The target is a thioredoxin fold domain-containing protein from Bacteroidota, and the sequence used here may be just one domain of it. The site takes in a loop with an exposed tryptophan, the helix that follows it, and a neighbouring stretch near the C terminus.

Target sequence: MILGSLVLSSHCFSQLKEYSFPEIDSLQQVEPRKTVVFIHTSWCTYCSMMNKSVFGDEKIADILNEKYYYVPLDAEGEKNIDFAGKTFKFIPNGMNTGIHELATALGTIDGKLSYPTLVILNEKYEIVFQYGGLLDRESVKEILLN

Starting antibody Fv: VH: QVQLVQSGAEVKKPGASVKVSCKASGYTFTNTLTSWVRQAPGQGLEWMGVIFSGSFTSYAQKLQGRVTMTTDTSTSTAYMELRSLRSDDTAVYYCARLDENDRPVWGQGTTVTVSS VL: DIQMTQSPSSLSASVGDRVTITCRASEDIEKYFSWYQQKPGKAPKLLIYAASRLQTGVPSRFSGSGSGTDFTLTISSLQPEDFATYYCQQTDDLFTFGQGTKLEIK

Co-folded model of the target and the binder:
Amino acid sequence: MILGSLVLSSHCFSQLKEYSFPEIDSLQQVEPRKTVVFIHTSWCTYCSMMNKSVFGDEKIADILNEKYYYVPLDAEGEKNIDFAGKTFKFIPNGMNTGIHELATALGTIDGKLSYPTLVILNEKYEIVFQYGGLLDRESVKEILLN
Amino acid sequence: QVQLVQSGAEVKKPGASVKVSCKASGYTFTNTLTSWVRQAPGQGLEWMGVIFSGSFTSYAQKLQGRVTMTTDTSTSTAYMELRSLRSDDTAVYYCARLDENDRPVWGQGTTVTVSS
Amino acid sequence: DIQMTQSPSSLSASVGDRVTITCRASEDIEKYFSWYQQKPGKAPKLLIYAASRLQTGVPSRFSGSGSGTDFTLTISSLQPEDFATYYCQQTDDLFTFGQGTKLEIK
Repeated sequence: MILGSLVLSSHCFSQLKEYSFPEIDSLQQVEPRKTVVFIHTSWCTYCSMMNKSVFGDEKIADILNEKYYYVPLDAEGEKNIDFAGKTFKFIPNGMNTGIHELATALGTIDGKLSYPTLVILNEKYEIVFQYGGLLDRESVKEILLN
Repeated sequence: QVQLVQSGAEVKKPGASVKVSCKASGYTFTNTLTSWVRQAPGQGLEWMGVIFSGSFTSYAQKLQGRVTMTTDTSTSTAYMELRSLRSDDTAVYYCARLDENDRPVWGQGTTVTVSS
Repeated sequence: DIQMTQSPSSLSASVGDRVTITCRASEDIEKYFSWYQQKPGKAPKLLIYAASRLQTGVPSRFSGSGSGTDFTLTISSLQPEDFATYYCQQTDDLFTFGQGTKLEIK
């Protein structure tokens, strides 16, 4: 027997709110914000380190929750993504490998997609910032406050 | 391409401190991370901690309070200091750094012997 | 801390044998998982990353599988140079190792 207890945290802590791309399409109609896209994989060590050191930081989470829509994007995710009136798909490039179209569209810099890649979209979904590689907490904070 | 060269072997008495260095040469990707791993004689690999970008650190719970990791970006050198040494701190100490392809590069190891 | 439990702790086998080593994570780590080989007096050598991807220069007799909590290293036909100690490592939340599997010649 599992007792369904309502657990109320006595301490509010900043948890980074994660959105999906279809949610962003709806939310832009009522509350326009820039979107921060974190392009990662389910195995990238730099990505897991950035999650812990940057996106796990309370001040970064507060800025993102207040001023942006934060969207993690698995570059090897296989589910279709509806965004900006288009459906983006996983594109196989080998027997057990492939890259999601949306990751390619947002994260390709000089013909190369690397992990992690941080992308910022304005309210019209135009890319206003792209960086491929590891960013530390202070660099991300500066990027987000400008 | 990246090579990691660690400082030489150390012999210490219980209660002392040791500071091991790990210098990167060749192409070095900025804003990378350095992990420290030790191995006692006849034992397995034990992760000690990580430093990223000179300011973010996270240490194994067992070593909290006794270990400090730092970097000097001008010399591409990482440091690990272990304080209040005990005989069971006798081990080979390795640094490992991720290269630009998310692959680890390991130093050659530094033997630290703690004996009365 | 994420705990990694390897099995078996030691194994005796002959050249040509198929060998399987397992590792279990205390929580779901997706594919943030690697296998290492270590010989006495040397630094560990990466064999498998992302649970199943072979590192450059590693012979194809090595393979890895798994996702989530249960992972397997397989050596399809053991060679003399494969007698070593093998470690799993998670890279999802920091970087902890399994306790190792010593593979010895029978």

All structures and outcomes here come from structure prediction, with no binding measured. Numbering is sequential along each chain rather than by an antibody scheme. Binder residues are marked VH or VL, and unmarked residues belong to the target.

At the start, VL Tyr32 lies against Ser42, Trp43, Cys44 and Ser48, while VH Leu98 and VH Asp102 meet Thr45 and Tyr46 at the head of the helix. Hydrophobic residues from both chains surround Met49, and CDR-H2 reaches Leu134 and Asp136. Each design is made from, and compared with, the best so far, called the parent.

## Design 1

VH Leu33Glu, together with VL Glu30Thr, Lys31Leu and Leu94Gln, ranks far lower than the starting parent. No reliable pose emerges, so only the old contacts can guide us. VH Leu33 rests on Met49 in the parent, and a carboxylate plausibly suits that hydrophobic neighbour poorly. The VL mutations also alter residues touching Ser42 and Lys52, so the blame cannot be assigned.

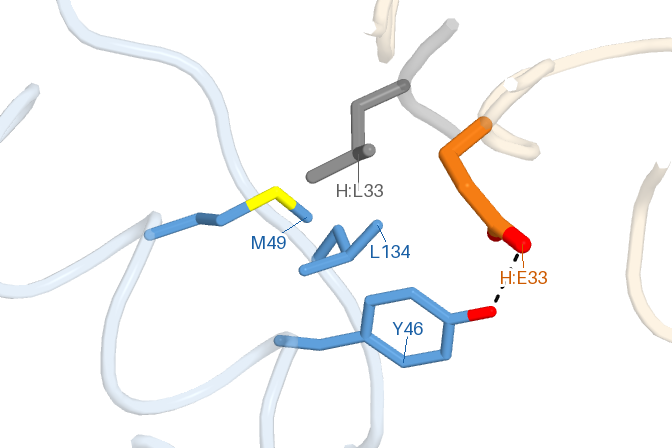
VH Leu33Glu, with the old side chain gray, the new one orange, and target residues Tyr46, Met49 and Leu134 blue. Here and below, any dashes link polar atoms that lie close in one sampled model; some don't hold up in repeat predictions, and the text doesn't count them.

## Design 2

With VH Phe29Arg, VH Asn31Leu and VL Glu30Met, the modelled interaction gets weaker. VH Leu31 extends its packing from Leu134 to Leu135 and Asp136, and VL Met30 still touches Ser42. However, VH Asp102 loses its hydrogen bond to the Tyr46 backbone. VH Phe29 only grazes the target, but this residue usually supports CDR-H1 from within, a job arginine may do badly.

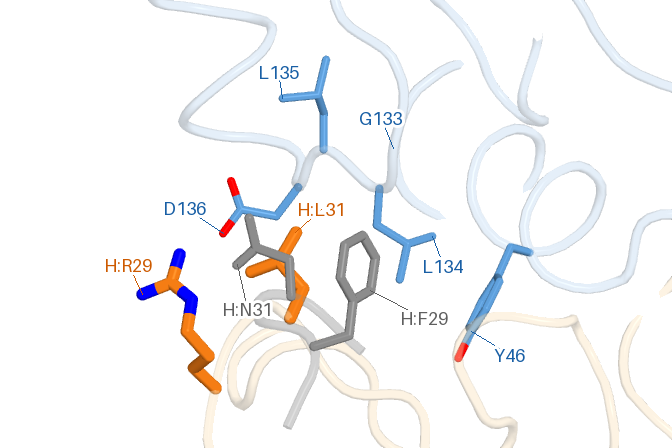
VH Asn31Leu and Phe29Arg, shown with Tyr46, Leu134, Leu135 and Asp136.

## Design 3

VH Phe29Gly, VL Lys31Asn and VL Phe95Trp together are predicted to be very harmful. VL Phe95 sits against Thr45 and Met49, whereas tryptophan only brushes Thr45, perhaps because the larger ring cannot settle there. VL Asn31 still hydrogen-bonds to Ser42, though no longer backbone to backbone, and VH Gly29 may loosen CDR-H1.

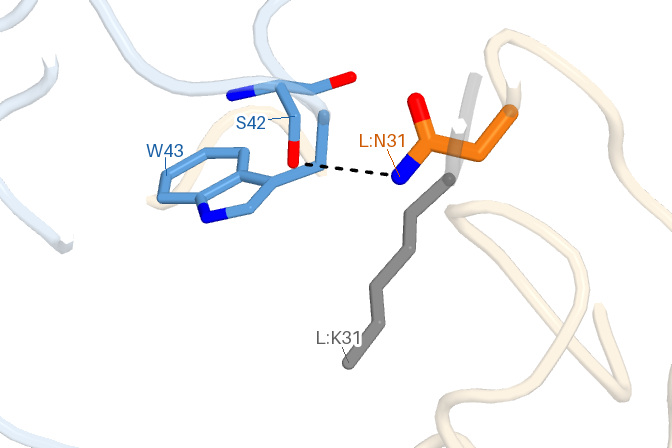
VL Lys31Asn beside Ser42 and Trp43.

## Design 4

This design combines VH Leu98Lys and Asp102Phe with VL Glu30Thr and Asp92Ser, and the modelled interface deteriorates sharply. The Fv cannot be placed with confidence. In the parent, VH Asp102 hydrogen-bonds to the backbone of Thr45 and Tyr46. A carboxylate suits the free amide groups at the start of a helix, and phenylalanine cannot make those bonds, which may explain part of the loss.

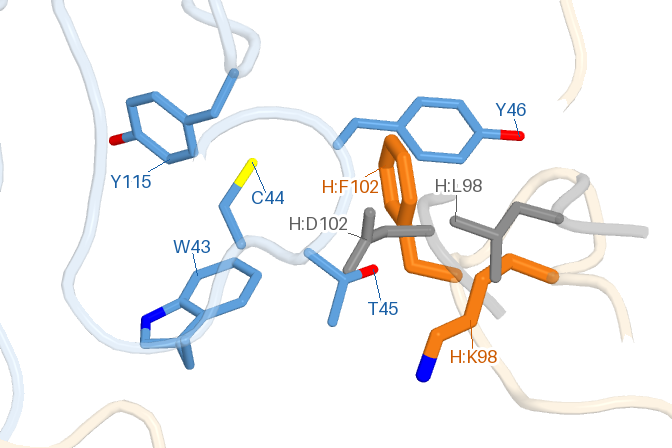
VH Asp102Phe and Leu98Lys with Trp43, Cys44, Thr45 and Tyr46.

## Design 5

The VH mutations Asn31Lys, Leu33Asn, Leu98Arg and Asp102Thr make the modelled interaction much weaker. Again the pose is too uncertain to read. Leucines that cover Met49, Thr45 and Tyr46 become polar or charged, and the carboxylate at the helix start disappears. Either change could be costly.

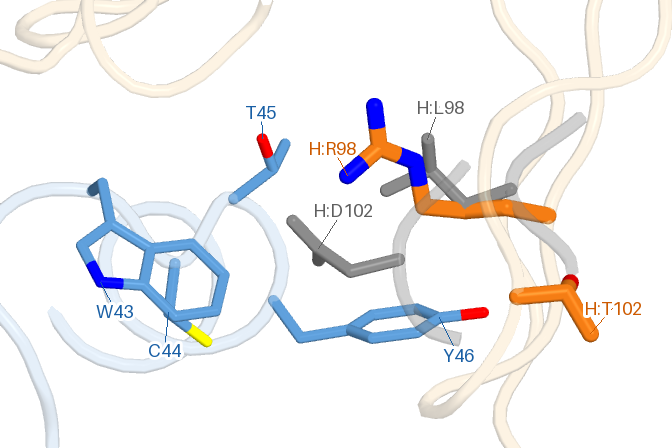
VH Asp102Thr and Leu98Arg, laid onto the parent's pose, with Trp43, Cys44, Thr45 and Tyr46.

## Design 6

Carrying VH Ser55Arg, VL Glu30Asp and VL Tyr32Pro, the design ranks far lower. There is no dependable pose, but the proline is the natural suspect. It removes a ring that spans Ser42, Trp43, Cys44 and Ser48, along with a hydrogen bond to the Thr41 backbone, and it may distort CDR-L1.

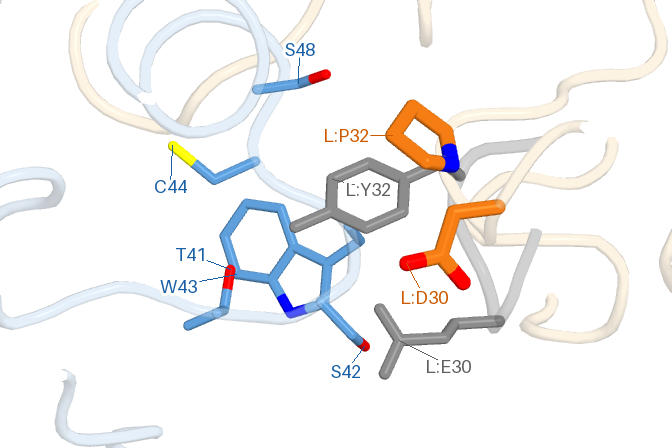
VL Tyr32Pro and Glu30Asp with Thr41 through Cys44 and Ser48.

## Design 7

VH Phe52Gln, VH Phe56Leu and VL Tyr32Arg are predicted to be harmless overall, ranking about level with the parent, which stays. VL Arg32 keeps the tyrosine's contacts and adds a hydrogen bond to the Cys44 backbone, as a long side chain tipped with donors can. Meanwhile VH Gln52 retains only Leu134, VH Leu56 makes no consistent contact, and VH Ser53 lets go of Asp136. Gains around the tryptophan loop may offset these CDR-H2 losses.

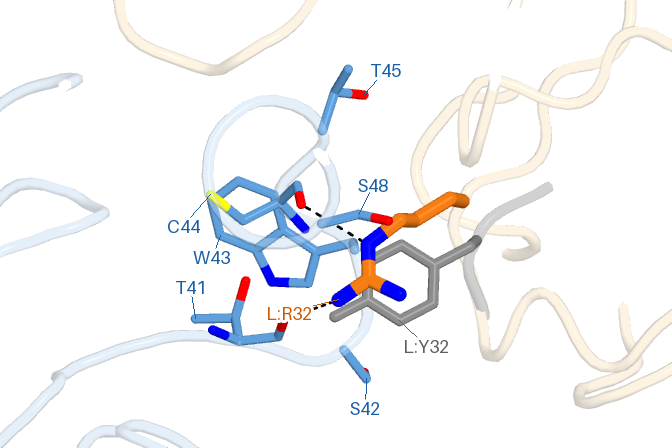
VL Tyr32Arg with Thr41 through Thr45 and Ser48.

## Design 8

When VH Phe29Leu, Thr32Leu and Phe56Leu accompany VL Tyr32Ala, the modelled interface deteriorates. Alanine trades the tyrosine's broad packing and its bond to Thr41 for a backbone hydrogen bond with Ser42. VH Leu56 keeps Met49 and Ser53 but loses Lys52, and VH Ser53 loses its hydrogen bond to Asp136. Unlike arginine, alanine probably offers too little to compensate.

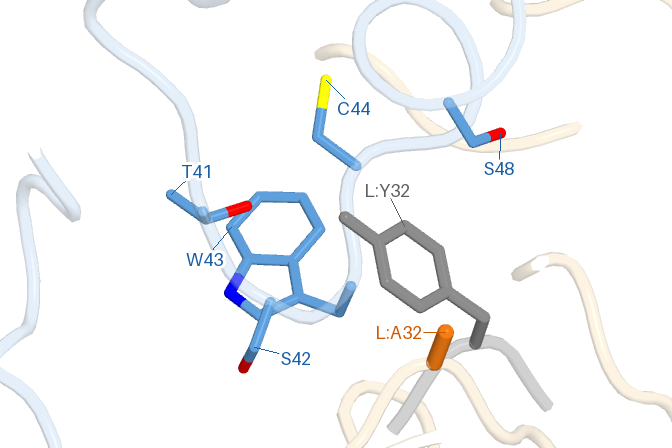
VL Tyr32Ala beside Thr41, Ser42, Trp43, Cys44 and Ser48.

## Design 9

VH Leu33Ser, Phe56Glu and Leu98Met, with VL Thr91Phe, give a weaker modelled interaction. VH Glu56 leaves the helix and forms a salt bridge with Arg137, but also sits near the like charge of Asp136. Neither it nor VH Ser33 covers Met49, and VH Met98 keeps its packing without the backbone bond to Tyr46. The new contacts apparently do not repay these costs.

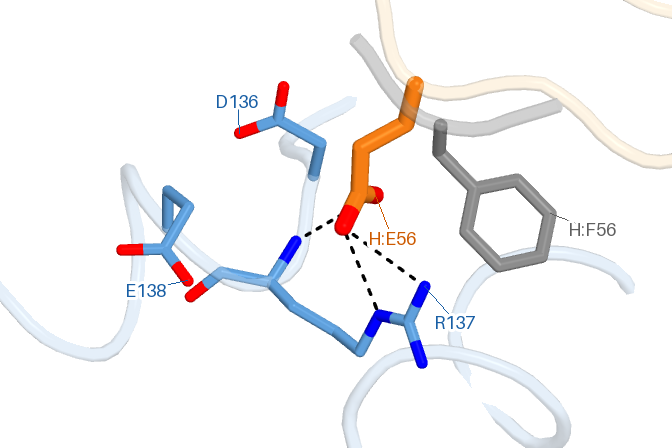
VH Phe56Glu with Asp136, Arg137 and Glu138, the parent laid onto the new pose.

## Design 10

With the VL mutations Phe33Leu, Gln55Asp and Asp92Leu, the modelled interface improves, and this design becomes the parent. VL Asp92 scarcely reaches Ser48, whereas VL Leu92 makes a backbone hydrogen bond to it, suggesting that CDR-L3 sits differently. Packing against Lys52 passes from VL Leu94 to VL Asp93, and VH Leu33 picks up Tyr46. The other two positions make no consistent target contact before or after, so any contribution from them is probably indirect.

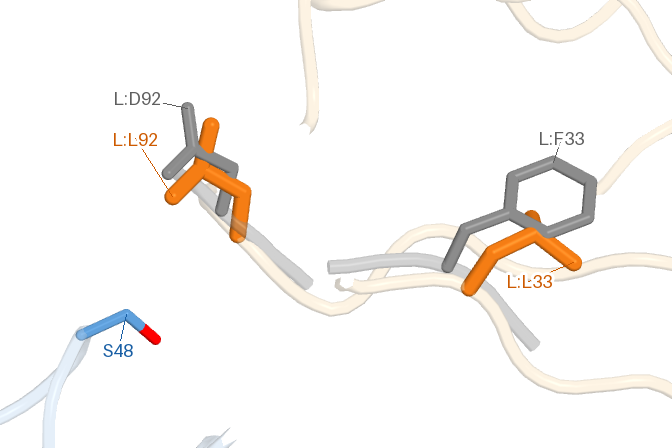
VL Asp92Leu and Phe33Leu, shown with Ser48.

## Design 11

Adding VH Thr32Lys, VH Phe52Trp and VL Tyr49Phe to the new parent is predicted to be strongly harmful. VH Trp52 keeps most of the phenylalanine's partners but loses Met49, and VL Phe49 no longer rests on Trp43. VH Asp102 also loses its hold on Tyr46, and VH Asn31 its bond to the Leu134 backbone. The damage appears spread across the site.

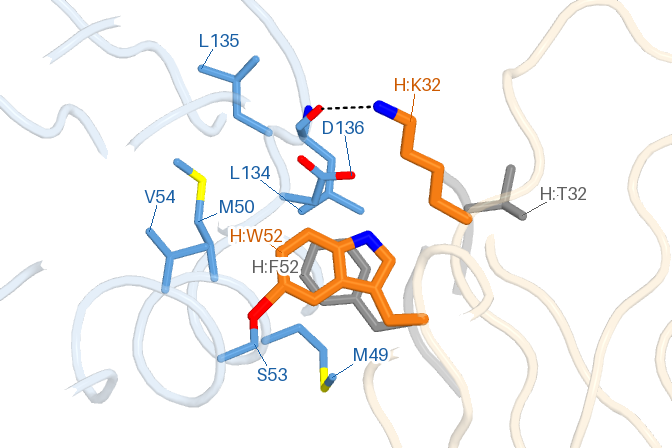
VH Phe52Trp and Thr32Lys with Met49, Ser53 and Leu134 through Asp136.

## Design 12

VH Phe52Leu and Phe56Tyr, combined with VL Tyr32Lys and Leu92Thr, rank far below the parent. VH Leu52 keeps only Leu134, and VH Tyr56 only Met49. VL Lys32 still lies along the loop, bonding to the backbone of Ser42 instead of Thr41, while VL Thr92 loses the bond to Ser48. Design 7 tolerates similar CDR-H2 losses, so the VL mutations may make the difference, although the parents differ too.

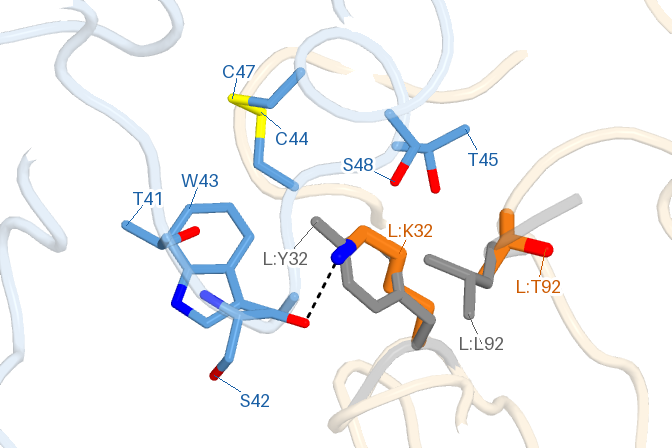
VL Tyr32Lys and Leu92Thr with Thr41 through Thr45 and Ser48.

## Design 13

Here VH Leu98Phe joins VL Tyr32Trp, Arg53Tyr and Phe95Leu, and the modelled interaction gets far weaker. No trustworthy pose remains to explain why. The parent's VL Arg53 lies against Trp43 and forms a salt bridge with Glu76, which tyrosine cannot reproduce. The bulkier VH Phe98 and VL Trp32 might also crowd the helix start.

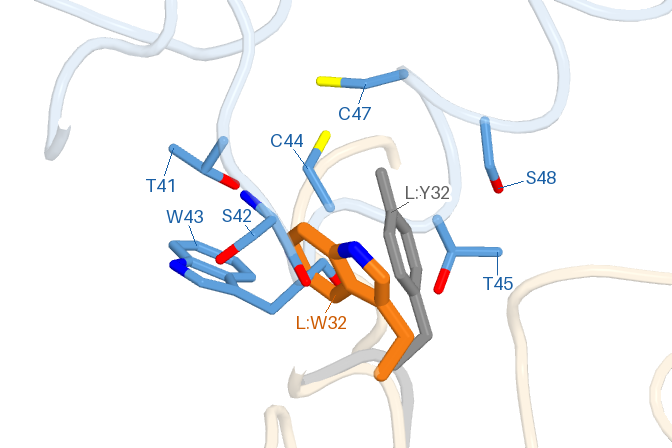
VL Tyr32Trp, laid onto the parent's pose, with Thr41 through Thr45 and Ser48.

## Design 14

The design with VH Thr32Ser, Thr57Ile and Ser58Phe plus VL Thr91Ser ranks higher and becomes the parent. VH Ser58 has no regular partner, but phenylalanine reaches Met49, Lys52 and Ser53. VH Phe56 gains Leu134 and Asp136, and VH Ser55 makes a backbone hydrogen bond to Arg137, although VH Asn31 leaves Leu134 and VH Val50 leaves Met49. Contacts at the other mutated positions are unchanged, so the new ring is the likeliest contributor, though it is never tested alone.

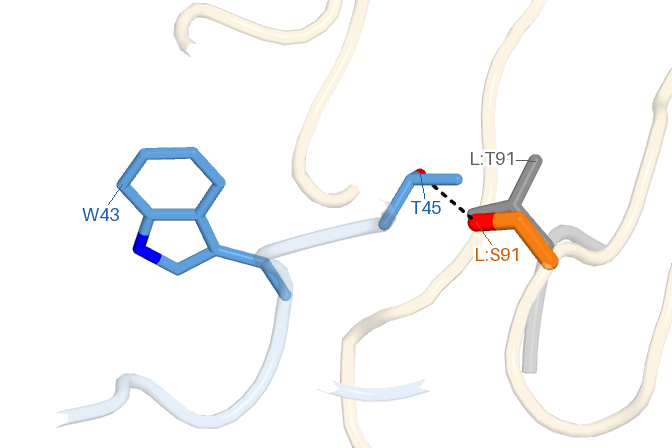
VL Thr91Ser beside Trp43 and Thr45.

## Design 15

VH Asp99Glu, VH Asp102Leu and VL Leu94Phe are together predicted to be harmful. In this parent VH Asp102 touches Trp43 and hydrogen-bonds to both the backbone and side chain of Thr45, whereas leucine merely skims Trp43. VH Asn101 steps in with bonds to the Thr45 and Tyr46 backbone, apparently without fully compensating. VL Phe94 keeps Met49 and Lys52, but VH Phe58 loses Lys52.

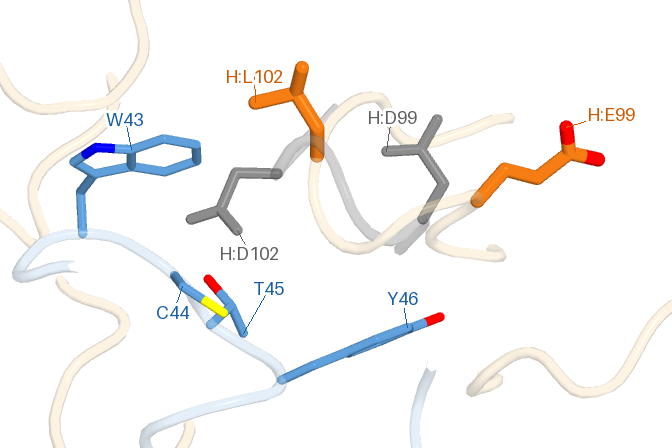
VH Asp102Leu and Asp99Glu with Trp43, Cys44, Thr45 and Tyr46.

## Design 16

With VH Ser32Tyr, VH Asp102Pro and VL Phe95Tyr, the modelled interface deteriorates. VH Pro102 still touches Thr45 but makes none of the aspartate's hydrogen bonds. Both tyrosines keep their predecessors' contacts, while VH Leu33 slips off Met49. The missing bonds at the helix start are again a plausible cause.

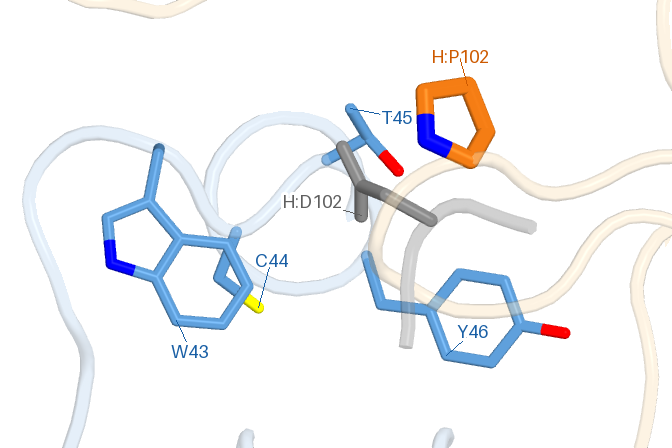
VH Asp102Pro beside Trp43, Cys44, Thr45 and Tyr46.

## What the target wants

Design 14 is the best overall, ranking higher than the start with a confidently predicted interface. It carries VL Phe33Leu, Gln55Asp and Asp92Leu from design 10, plus VH Thr32Ser, Thr57Ile and Ser58Phe and VL Thr91Ser.

Final sequence: VH: QVQLVQSGAEVKKPGASVKVSCKASGYTFTNSLTSWVRQAPGQGLEWMGVIFSGSFIFYAQKLQGRVTMTTDTSTSTAYMELRSLRSDDTAVYYCARLDENDRPVWGQGTTVTVSS VL: DIQMTQSPSSLSASVGDRVTITCRASEDIEKYLSWYQQKPGKAPKLLIYAASRLDTGVPSRFSGSGSGTDFTLTISSLQPEDFATYYCQQSLDLFTFGQGTKLEIK

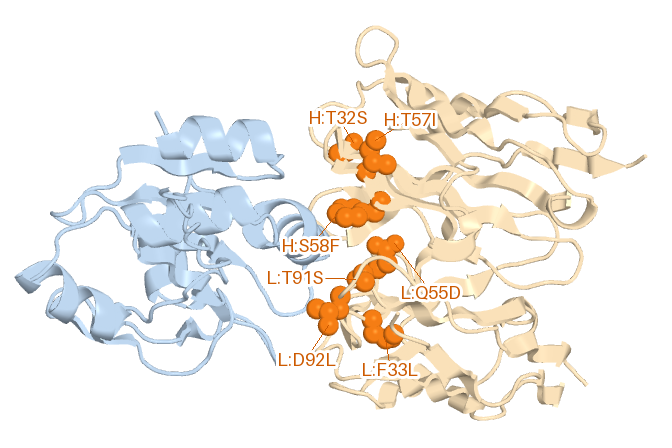
The final complex, with the target pale blue, the binder pale orange, and side chains that differ from the start as orange spheres.

Because the mutations always come in groups, preferences at single positions are inferences. At the helix start, the predictions favor VH Asp102 hydrogen-bonding to Thr45, with VH Leu98 against Tyr46. Every design replacing either ranks lower. Along the tryptophan loop they favor a side chain at VL 32 that both packs broadly and bonds to the Thr41 backbone: tyrosine, or possibly arginine. Nearby, VL Arg53 covers Trp43 and pairs with Glu76.

Around Met49, the predictions favor hydrophobic cover from VH Leu33, VL Phe95 and the added VH Phe58, with VL Asp93 balancing the charge of Lys52. VH Phe52 and Phe56 extend that surface to Leu134 and Asp136, although one design replaces both without a net penalty.

The mutations to avoid, by these predictions, are polar residues at VH 33, proline or alanine at VL 32, and replacements for VH Phe29, which probably supports its loop. Even aromatic swaps at VL Phe95 appear only in lower-ranked designs. The favored route keeps the central contacts intact and makes changes at their edges, in CDR-L3 and CDR-H2.